The target is a DUF218 domain-containing protein from Vibrio, or possibly just one domain of that protein.

Target sequence: MNIINVVLVLGKRLFNNTLTLEGRTRVEALTTAIQSLQLEQSAIIFCGGATDGQTQTEARAMFDYFKLCYEGELPPNIILEDTSTNTIENIQNAADKLIASQLCRSGQEVNVQFVSNDYHLKRIFEIQTLMDEQGLLRTLKSRCAESGLKLNIPMSLEAHVCVPYPHITPLGQIFLRLDELTTYRVYLEGVKSGTFTRPLEQVRQQPYQIAMAAIQELKQLLSEHSDLKTLALIENAVEKTSPSATPMEVVEQLRILDQCLTSLNRQYDPERQGMSKL

Starting minibinder, 66 residues long: MDESLRHELEVAFRAIFRVLGLDEEVAQRAVDEVSGMPQPAANRLLDGLIELLQELRRRKREEEQQ

Predicted structure:
Amino acid sequence: MNIINVVLVLGKRLFNNTLTLEGRTRVEALTTAIQSLQLEQSAIIFCGGATDGQTQTEARAMFDYFKLCYEGELPPNIILEDTSTNTIENIQNAADKLIASQLCRSGQEVNVQFVSNDYHLKRIFEIQTLMDEQGLLRTLKSRCAESGLKLNIPMSLEAHVCVPYPHITPLGQIFLRLDELTTYRVYLEGVKSGTFTRPLEQVRQQPYQIAMAAIQELKQLLSEHSDLKTLALIENAVEKTSPSATPMEVVEQLRILDQCLTSLNRQYDPERQGMSKL
Amino acid sequence: MDESLRHELEVAFRAIFRVLGLDEEVAQRAVDEVSGMPQPAANRLLDGLIELLQELRRRKREEEQQ
């Protein structure tokens, strides 16, 4: 068997041991996307383990739903990566599972296609483009290269299965703007770890512009005084971390930014409230 | 019952009815019939429906080869 394509279905947190709307729509999109593939030469990898108090894994839940949705004969090369708890681990463990499967030969080139929500893939490729030092795709390629696999990962979103974010409500709009702030946090993590060799004025420029645009929109969307206070702390963290900021200031402001984003993400994620309605 | 689980049960019933050549519009009524199930029992039902569906699809493919 000679696999030339890998379809990597990224994990999505479950709610009460069941897929959320994002998870279901990823699987539905997968069933359409694979109709154009040579399935005998393709591996489909479902990613994601069990998280906080749940007994079901994300990978298993997606595969079970796939069995409901996919009317054809099941694809012959399905892999469950069911131990990861975040996107970084999805990528690392999928690489390990692909290598362990022995479906690919040493020195082989393999085309990679992701399946995930549009906002999620947009951020992954945005970070990869703006800050390769912090990019997840470098990790995936490196792990596979150690075992002789050469991955071809398109950098354009249209080459991947980008599933529309399903929550078109005010809550969902707030979530999307908060997610955009992740890129600046990733920039600060890189500054803290010292991974950038390029001038920070160059590295920060786009992450800063993305963050400030999201903050301006969030000012219009948030109404609670405490949330606006939290957003002000985020804005201050972004402004105080200019390229000339001291290492101590970067560490302190990263801590504040991460704490504030975590708090707001928990409050405004429709998927943490069990919303499954289209 | 969670809305997500209810949706998956509806998808399962619709798929089963489709394979059997039955009216898919009755899938909502099938879901309504089990809507009072506790969440763990509903999950076990869904698992069973998935297994049934896979077997029905397999048998239909075999019939089409004859």
């Amino acid at each position: 068997m000679n696999i030339i394509n890998v379809v990597l279905v990224l994990g999505k947190r479950l709610f009460n041991n069941t897929l959320t709307l994002e998870g279901r729509t990823r699987v539905e999109a997968l069933t359409t996307a694979i109709q154009s593939l040579q399935l005998e030469q393709s591996a489909i990898i479902f990613c994601g383990g069990a998280t906080d108090g749940q007994t079901q894994t994300e990978a298993r839940a997606m595969f079970d739903y796939f069995k409901l949705c996919y009317e054809g004969e099941l694809p012959p090369n399905i892999i469950l990566e069911d131990t990861s708890t975040n996107t970084i681990e999805n990528i690392q463990n999928a690489a390990d599972k692909l290598i362990a499967s022995q479906l690919c030969r040493s020195g082989q080139e393999v085309n990679v296609q992701f399946v995930s929500n549009d906002y999620h893939l947009k951020r992954i490729f945005e970070i990869q483009t703006l800050m390769d030092e912090q990019g997840l795709l470098r990790t995936l390629k490196s792990r596979c290269a150690e075992s002789g696999l050469k991955l071809n990962i398109p950098m354009s979103l249209e080459a991947h299965v980008c599933v529309p974010y399903p929550h078109i409500t005010p809550l969902g709009q707030i979530f999307l703007r908060l997610d955009e702030l992740t890129t600046y946090r990733v920039y600060l993590e890189g500054v803290k770890s010292g991974t950038f060799t390029r001038p920070l004025e160059q590295v920060r420029q786009q992450p800063y512009q993305i963050a400030m645009a999201a903050i301006q929109e969030l000012k219009q969307l948030l109404s609670e005084h405490s949330d606006l206070k939290t957003l002000a702390l985020i804005e201050n963290a972004v402004e105080k971390t200019s390229p000339s900021a001291t290492p101590m200031e970067v560490v302190e402001q990263l801590r504040i930014l991460d704490q504030c984003l975590t708090s707001l993400n928990r409050q405004y994620d429709p998927e943490r409230q069990g919303m499954s309605k289209l | 019952m969670d809305e997500s689980l209810r949706h998956e049960l509806e998808v399962a019933f619709r798929a089963i009815f489709r394979v059997l050549g039955l009216d898919e519009e009755v899938a909502q009524r099938a879901v309504d019939e089990v809507s009072g199930m506790p969440q763990p029992a509903a999950n076990r039902l869904l698992d069973g429906l998935i297994e049934l569906l896979q077997e029905l699809r397999r048998r239909k493919r075999e019939e089409e080869q004859q």

The binding site combines two stretches of the target. One runs from a loop holding Asn16, Thr18 and Leu19 into a helix bearing Arg24. The other is a helical surface made of Asp64, Tyr65, Lys67 and Leu68, followed by a loop from Tyr70 to Leu74. The binder meets this site mainly with its first and third helices.

All the structures and effects described here come from a computer model and have not been checked by experiment. Each step makes one mutation in the template, meaning the best design so far, and compares the result with it.

We begin by changing the binder's arginine 18 to histidine. Arg18, on the first helix, forms a salt bridge with the target's Glu71. Predicted affinity falls, and the starting design remains the template. His18 makes no lasting contact with the target. Histidine is shorter than arginine and mostly uncharged at neutral pH, so it probably lacks both the reach and the charge to pair with the glutamate.

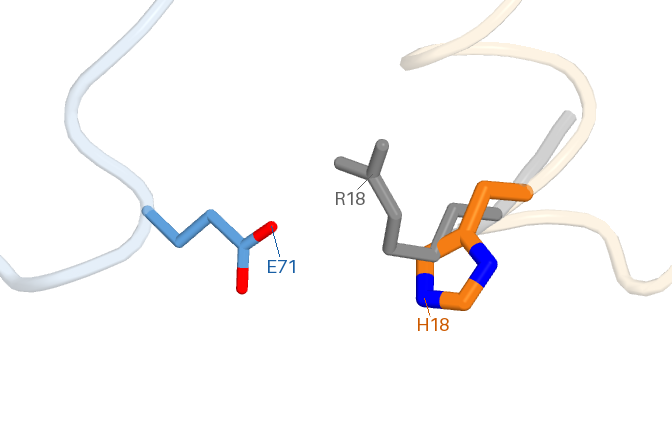
Arginine 18 to histidine beside the target's Glu71, with the old side chain in gray, the new one in orange and target residues in blue. In every panel, a dashed line is a polar contact in that particular model; the discussion ignores those that don't recur across predictions.

On the third helix, the next step takes arginine 57 to proline. Arg57 hydrogen-bonds to the backbone of the target's Lys67, Leu68 and Tyr70, and rests against Glu71. The mutation is predicted to destabilize the complex severely, and the model can no longer place the binder with confidence. Backbone carbonyls at the end of a helix are good partners for arginine's positively charged tip. Proline offers them nothing and also tends to disrupt the helix it sits in, so either effect could be responsible.

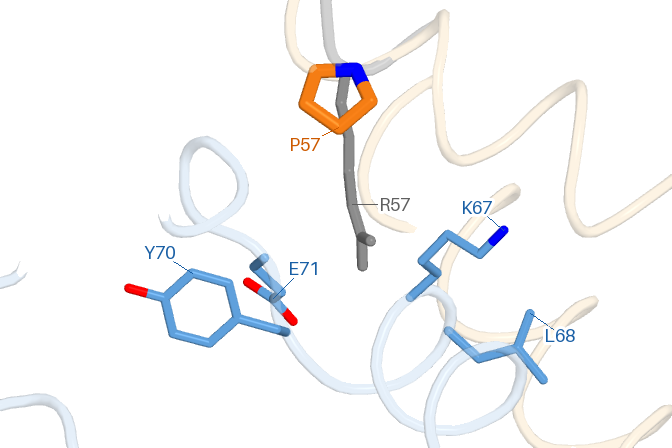
Arginine 57 to proline, overlaid on the template's pose, with the target's Lys67, Leu68, Tyr70 and Glu71.

Back on the first helix, Leu5 only grazes the target's Thr18. Changing leucine 5 to methionine is predicted to be harmless, but brings no clear gain, so the template keeps its leucine. Met5 does pack against Thr18. One hydrophobic side chain has replaced another of similar size, and the extra contact at the rim of the site seems to be worth little.

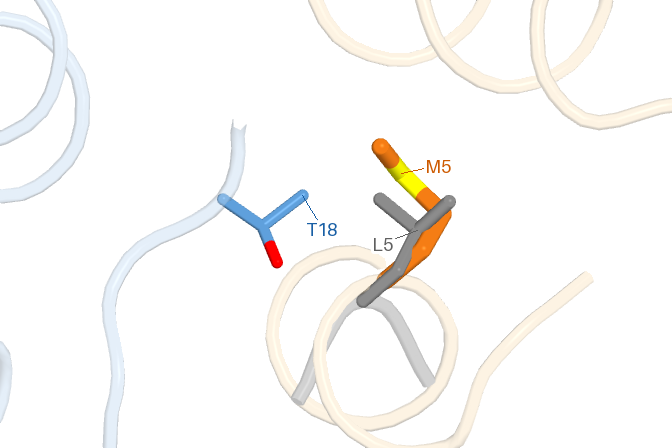
Leucine 5 to methionine, next to the target's Thr18.

The next mutation is arginine 57 to valine, again replacing the side chain that bonds to the target's backbone at Lys67, Leu68 and Tyr70. Predicted affinity falls sharply. No reliable binding pose emerges for this variant. Valine is less disruptive to a helix than proline, which suggests that losing the arginine is itself costly: a short, nonpolar side chain can neither reach that backbone nor donate hydrogen bonds to it.

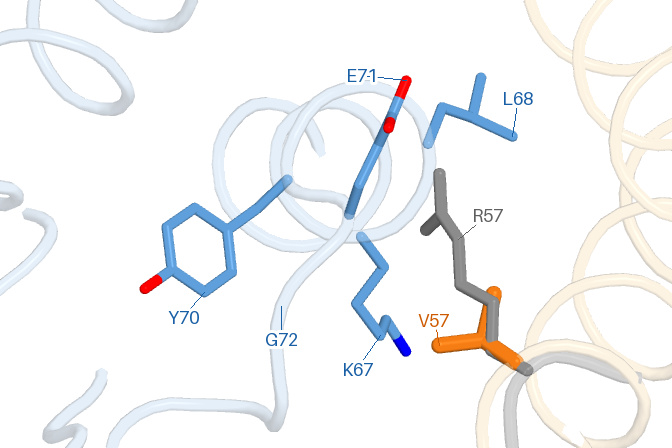
Arginine 57 to valine, superimposed on the template's pose, with the target's Lys67, Leu68, Tyr70, Glu71 and Gly72.

Now we change glutamine 39 to asparagine. Gln39, on the third helix, brushes the target's Asn16 and Thr18. The predicted stability of the complex is essentially unchanged, and the template stays as it is. Asn39 carries the same amide on a shorter side chain and has no persistent contact with the target. The glutamine's light touch was probably contributing little.

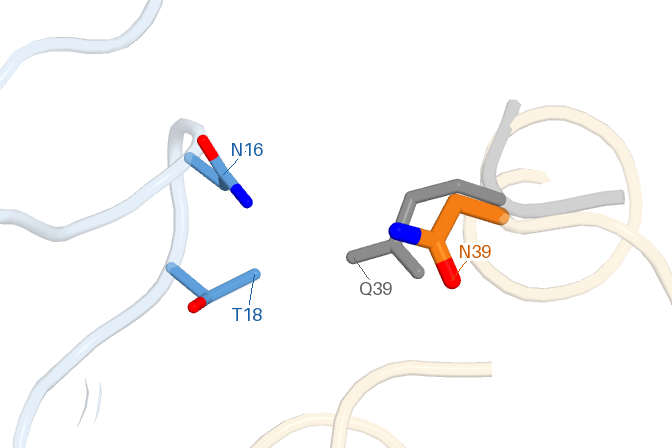
Glutamine 39 to asparagine, near the target's Asn16 and Thr18.

Returning to the residue that skims the target's Thr18, we change leucine 5 to aspartate. This is predicted to be very harmful, leaving the model unsure where the binder sits. The leucine's faint contact does not explain so large an effect. Since methionine is tolerated, the position may need a hydrophobic side chain. Aspartate could be costly to shield from water here, or could unsettle the binder's own helix.

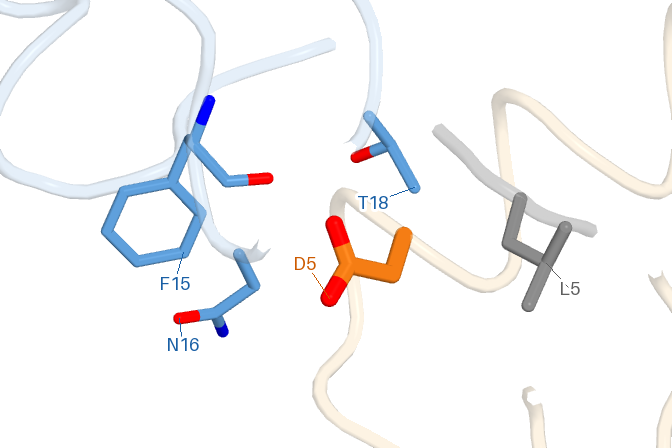
Leucine 5 to aspartate, placed on the template's pose, with the target's Phe15, Asn16 and Thr18.

Ile50, on the binder's third helix, packs against the target's Asp64, Lys67 and Leu68. With isoleucine 50 to methionine, predicted affinity drops steeply. The model finds no convincing arrangement for the complex. Methionine is also hydrophobic, but it is longer, unbranched and more flexible, and may fit poorly in a space that suits the compact isoleucine.

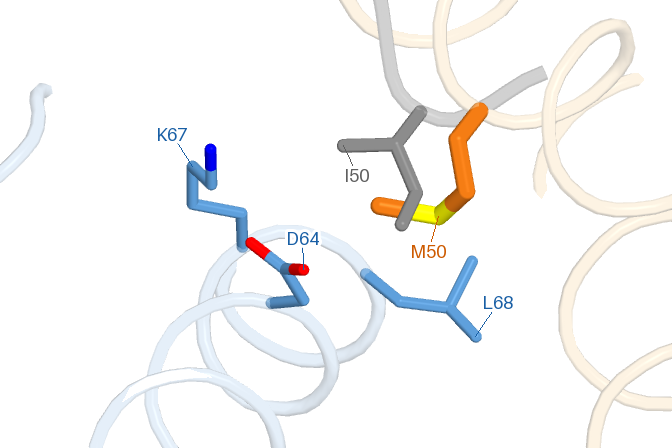
Isoleucine 50 to methionine, with the target's Asp64, Lys67 and Leu68.

At the same position, facing the same target residues, we try isoleucine 50 to leucine. The change is predicted to destabilize the complex, though less than methionine does, and isoleucine stays. Leu50 still packs against Asp64, Lys67 and Leu68, so the identity of its neighbors does not account for the loss. Leucine has the same atoms as isoleucine but branches one carbon farther from the backbone. Taken together, the two substitutions suggest that shape matters here as well as hydrophobicity.

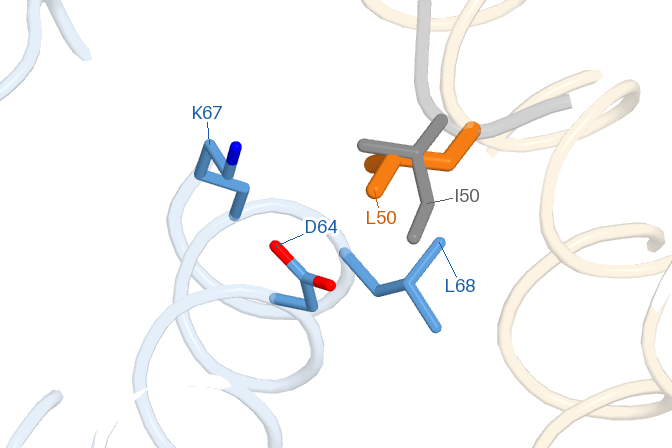
Isoleucine 50 to leucine, against the target's Asp64, Lys67 and Leu68.

Near the binder's N-terminus, we change glutamate 3 to isoleucine. Glu3 makes only glancing contact with Ser276, in the target's C-terminal tail. The mutation is predicted to be neutral and is not carried forward. Ile3 has an equally faint contact with the target's Met275. Exchanging a charge for a hydrocarbon with so little effect suggests that this position lies outside the working interface.

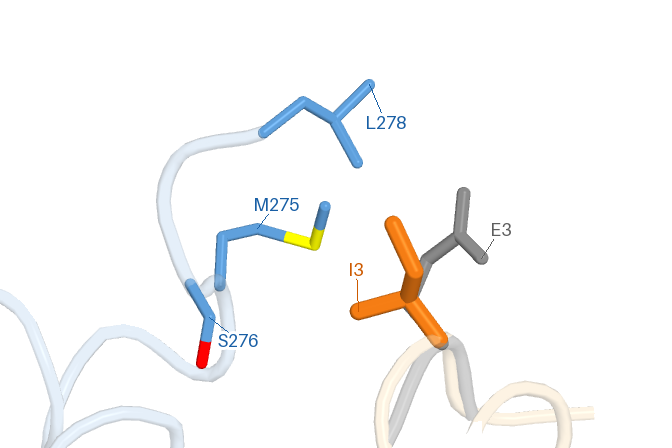
Glutamate 3 to isoleucine, near the target's Met275, Ser276 and Leu278.

Next comes arginine 57 to glutamine, which puts an amide where the arginine bonds to the target's backbone and leans on Glu71. The predicted harm is large. As with proline and valine, the binder's position becomes uncertain. Glutamine is comfortable in a helix and can donate hydrogen bonds, so those properties alone appear insufficient. It is shorter than arginine and neutral, and probably cannot span the same stretch of backbone.

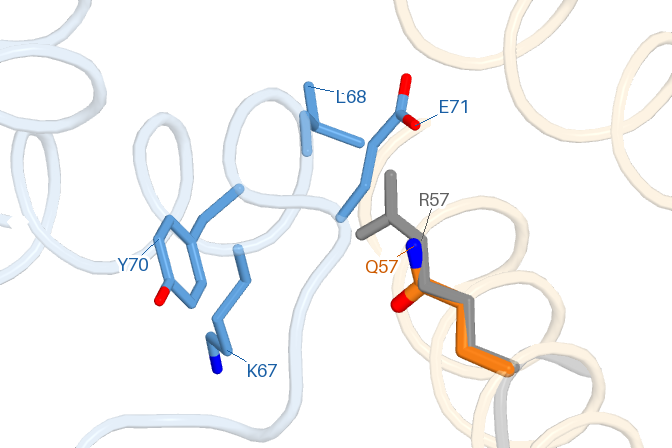
Arginine 57 to glutamine, overlaid on the template's pose, with the target's Lys67, Leu68, Tyr70 and Glu71.

On the first helix, we change serine 4 to aspartate. Ser4 hydrogen-bonds to the target's Arg24 and to the backbone of its Leu19. Predicted affinity rises, and this variant becomes the template. Asp4 gives up the bond to Leu19, but forms a salt bridge with Arg24 and packs against Thr18. The likely benefit is a charged partner for the arginine in place of a neutral hydroxyl. The same amino acid is predicted to be very harmful at neighboring position 5, a reminder that adjacent residues in a helix point in quite different directions.

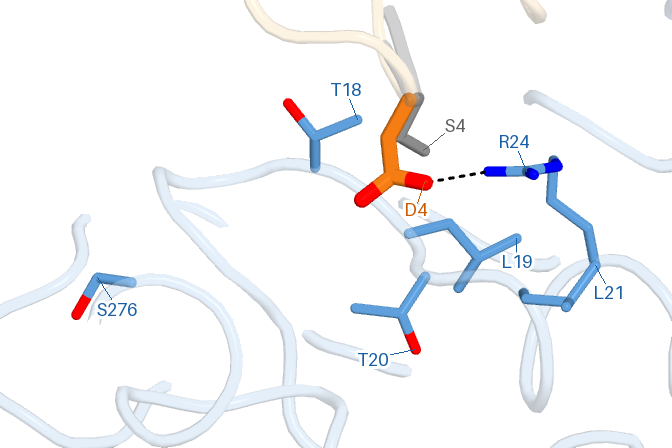
Serine 4 to aspartate, with the target's Thr18, Leu19, Thr20, Leu21, Arg24 and Ser276.

One turn along that helix, Glu8 packs against the target's Tyr65. With Asp4 in place, we change glutamate 8 to isoleucine. The mutation is predicted to be helpful, so the template now carries both Asp4 and Ile8. The isoleucine keeps the contact with Tyr65 and also packs against the target's Arg24. A tyrosine ring and the hydrocarbon stem of an arginine both offer nonpolar surface, which isoleucine can probably cover without the cost of partly burying a carboxylate.

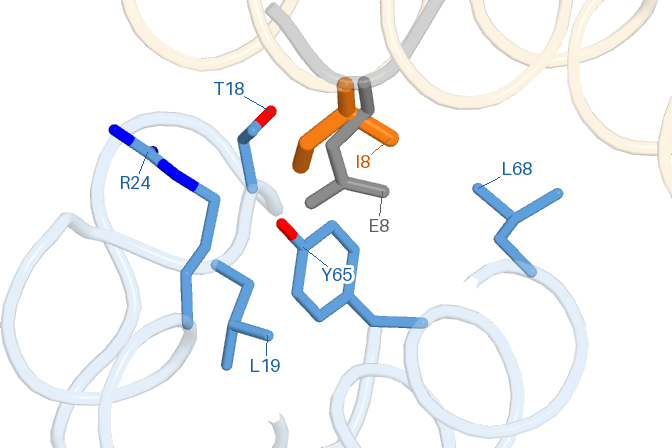
Glutamate 8 to isoleucine, with the target's Thr18, Leu19, Arg24, Tyr65 and Leu68.

The following step is aspartate 47 to serine. Asp47, on the third helix, lies close to the target's Asp64, putting like charges side by side. Predicted affinity holds about level, and the template keeps its aspartate. Ser47 has no steady partner on the target. Elsewhere, Asp4 packs against Thr18, a contact that comes and goes between models. Removing a repulsion might be expected to help, but water may already screen these charges, and serine adds no attraction of its own.

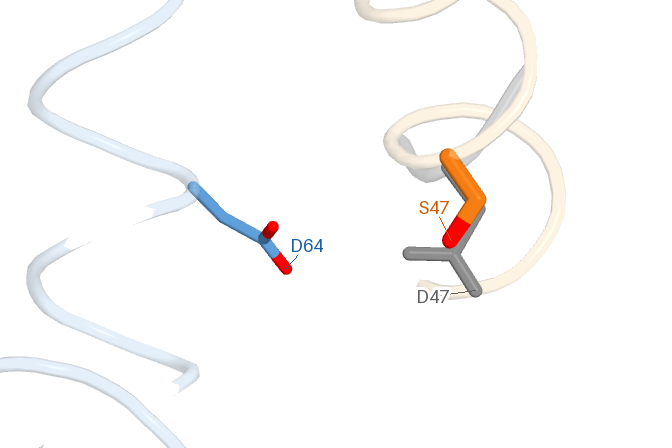
Aspartate 47 to serine, opposite the target's Asp64.

Also on the third helix, we change arginine 44 to alanine. Arg44 has no consistent contact with the target. The mutation is predicted to destabilize the complex greatly and is left behind. Ala44 has no regular contact either, while farther along the helix the binder's Gln54 loses its hydrogen bond to the backbone of the target's Lys67. Direct contacts at position 44 do not explain the result. The arginine may help to position the helix, or contribute through longer-range electrostatics.

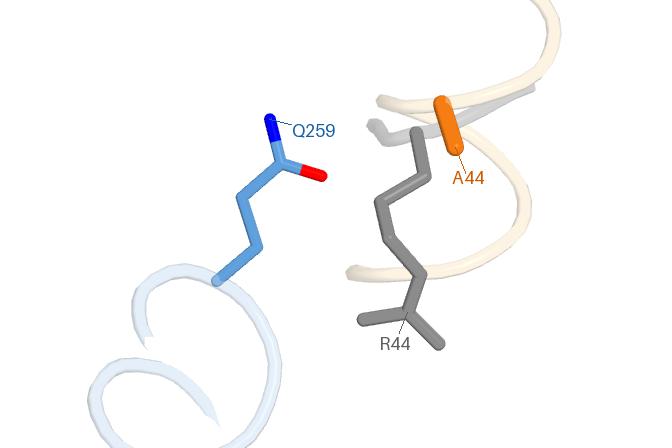
Arginine 44 to alanine, with the template binder laid onto the variant's pose and the target's Gln259 shown.

We then change arginine 57 to phenylalanine, setting an aromatic ring in place of the side chain that bonds to the backbone of the target's Lys67, Leu68 and Tyr70. Predicted affinity falls, and the template retains arginine. Phe57 loses those hydrogen bonds but packs against the target's Glu71 and Gly72, and the binder's Arg61 gains a salt bridge with the target's Glu73. These contacts may explain why the loss is smaller than with proline, valine or glutamine, although those were tested before Asp4 and Ile8 were added.

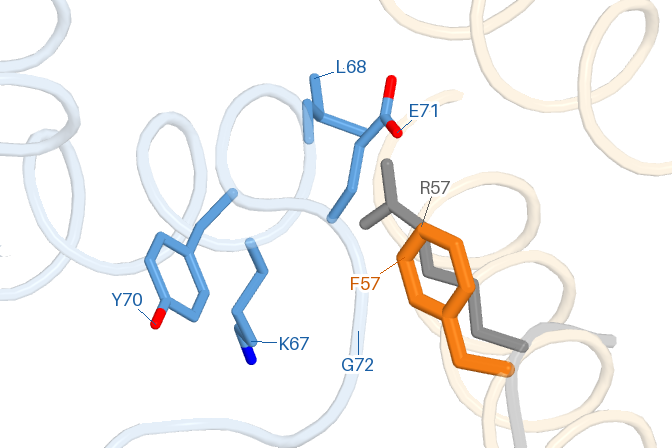
Arginine 57 to phenylalanine, with the target's Lys67, Leu68, Tyr70, Glu71 and Gly72.

The best design overall carries two mutations, serine 4 to aspartate and glutamate 8 to isoleucine. Its predicted affinity is far above that of the starting design, and its interface is modelled with confidence.

Best design: MDEDLRHILEVAFRAIFRVLGLDEEVAQRAVDEVSGMPQPAANRLLDGLIELLQELRRRKREEEQQ

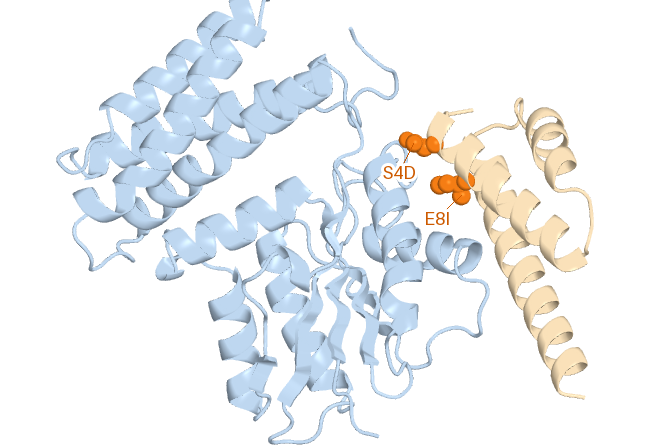
The final complex, with the target in pale blue, the binder in pale orange and the side chains that differ from the start as orange spheres.

For the binder's first helix, the predictions favor a mix of charge and nonpolar packing around the target's Arg24 and Tyr65: aspartate at position 4 to pair with the arginine, and isoleucine at 8 to cover both residues. Position 18 does better with arginine, which reaches the target's Glu71, than with histidine. On the third helix, they favor isoleucine at 50 against the target's Asp64, Lys67 and Leu68, and arginine at 57 to hydrogen-bond with the backbone where that target helix ends. The binder's Val11, Ala12 and Leu53 also pack around the target's Leu68, though their individual contributions are untested.

The changes to avoid, according to the model, are shortening or neutralizing Arg57, reshaping Ile50 even conservatively, putting aspartate in place of a hydrophobic residue at 5, and trimming Arg44 to alanine. Positions 3, 39 and 47 accept the substitutions tried with little predicted effect. Light contact alone, however, does not show that a position is free to change.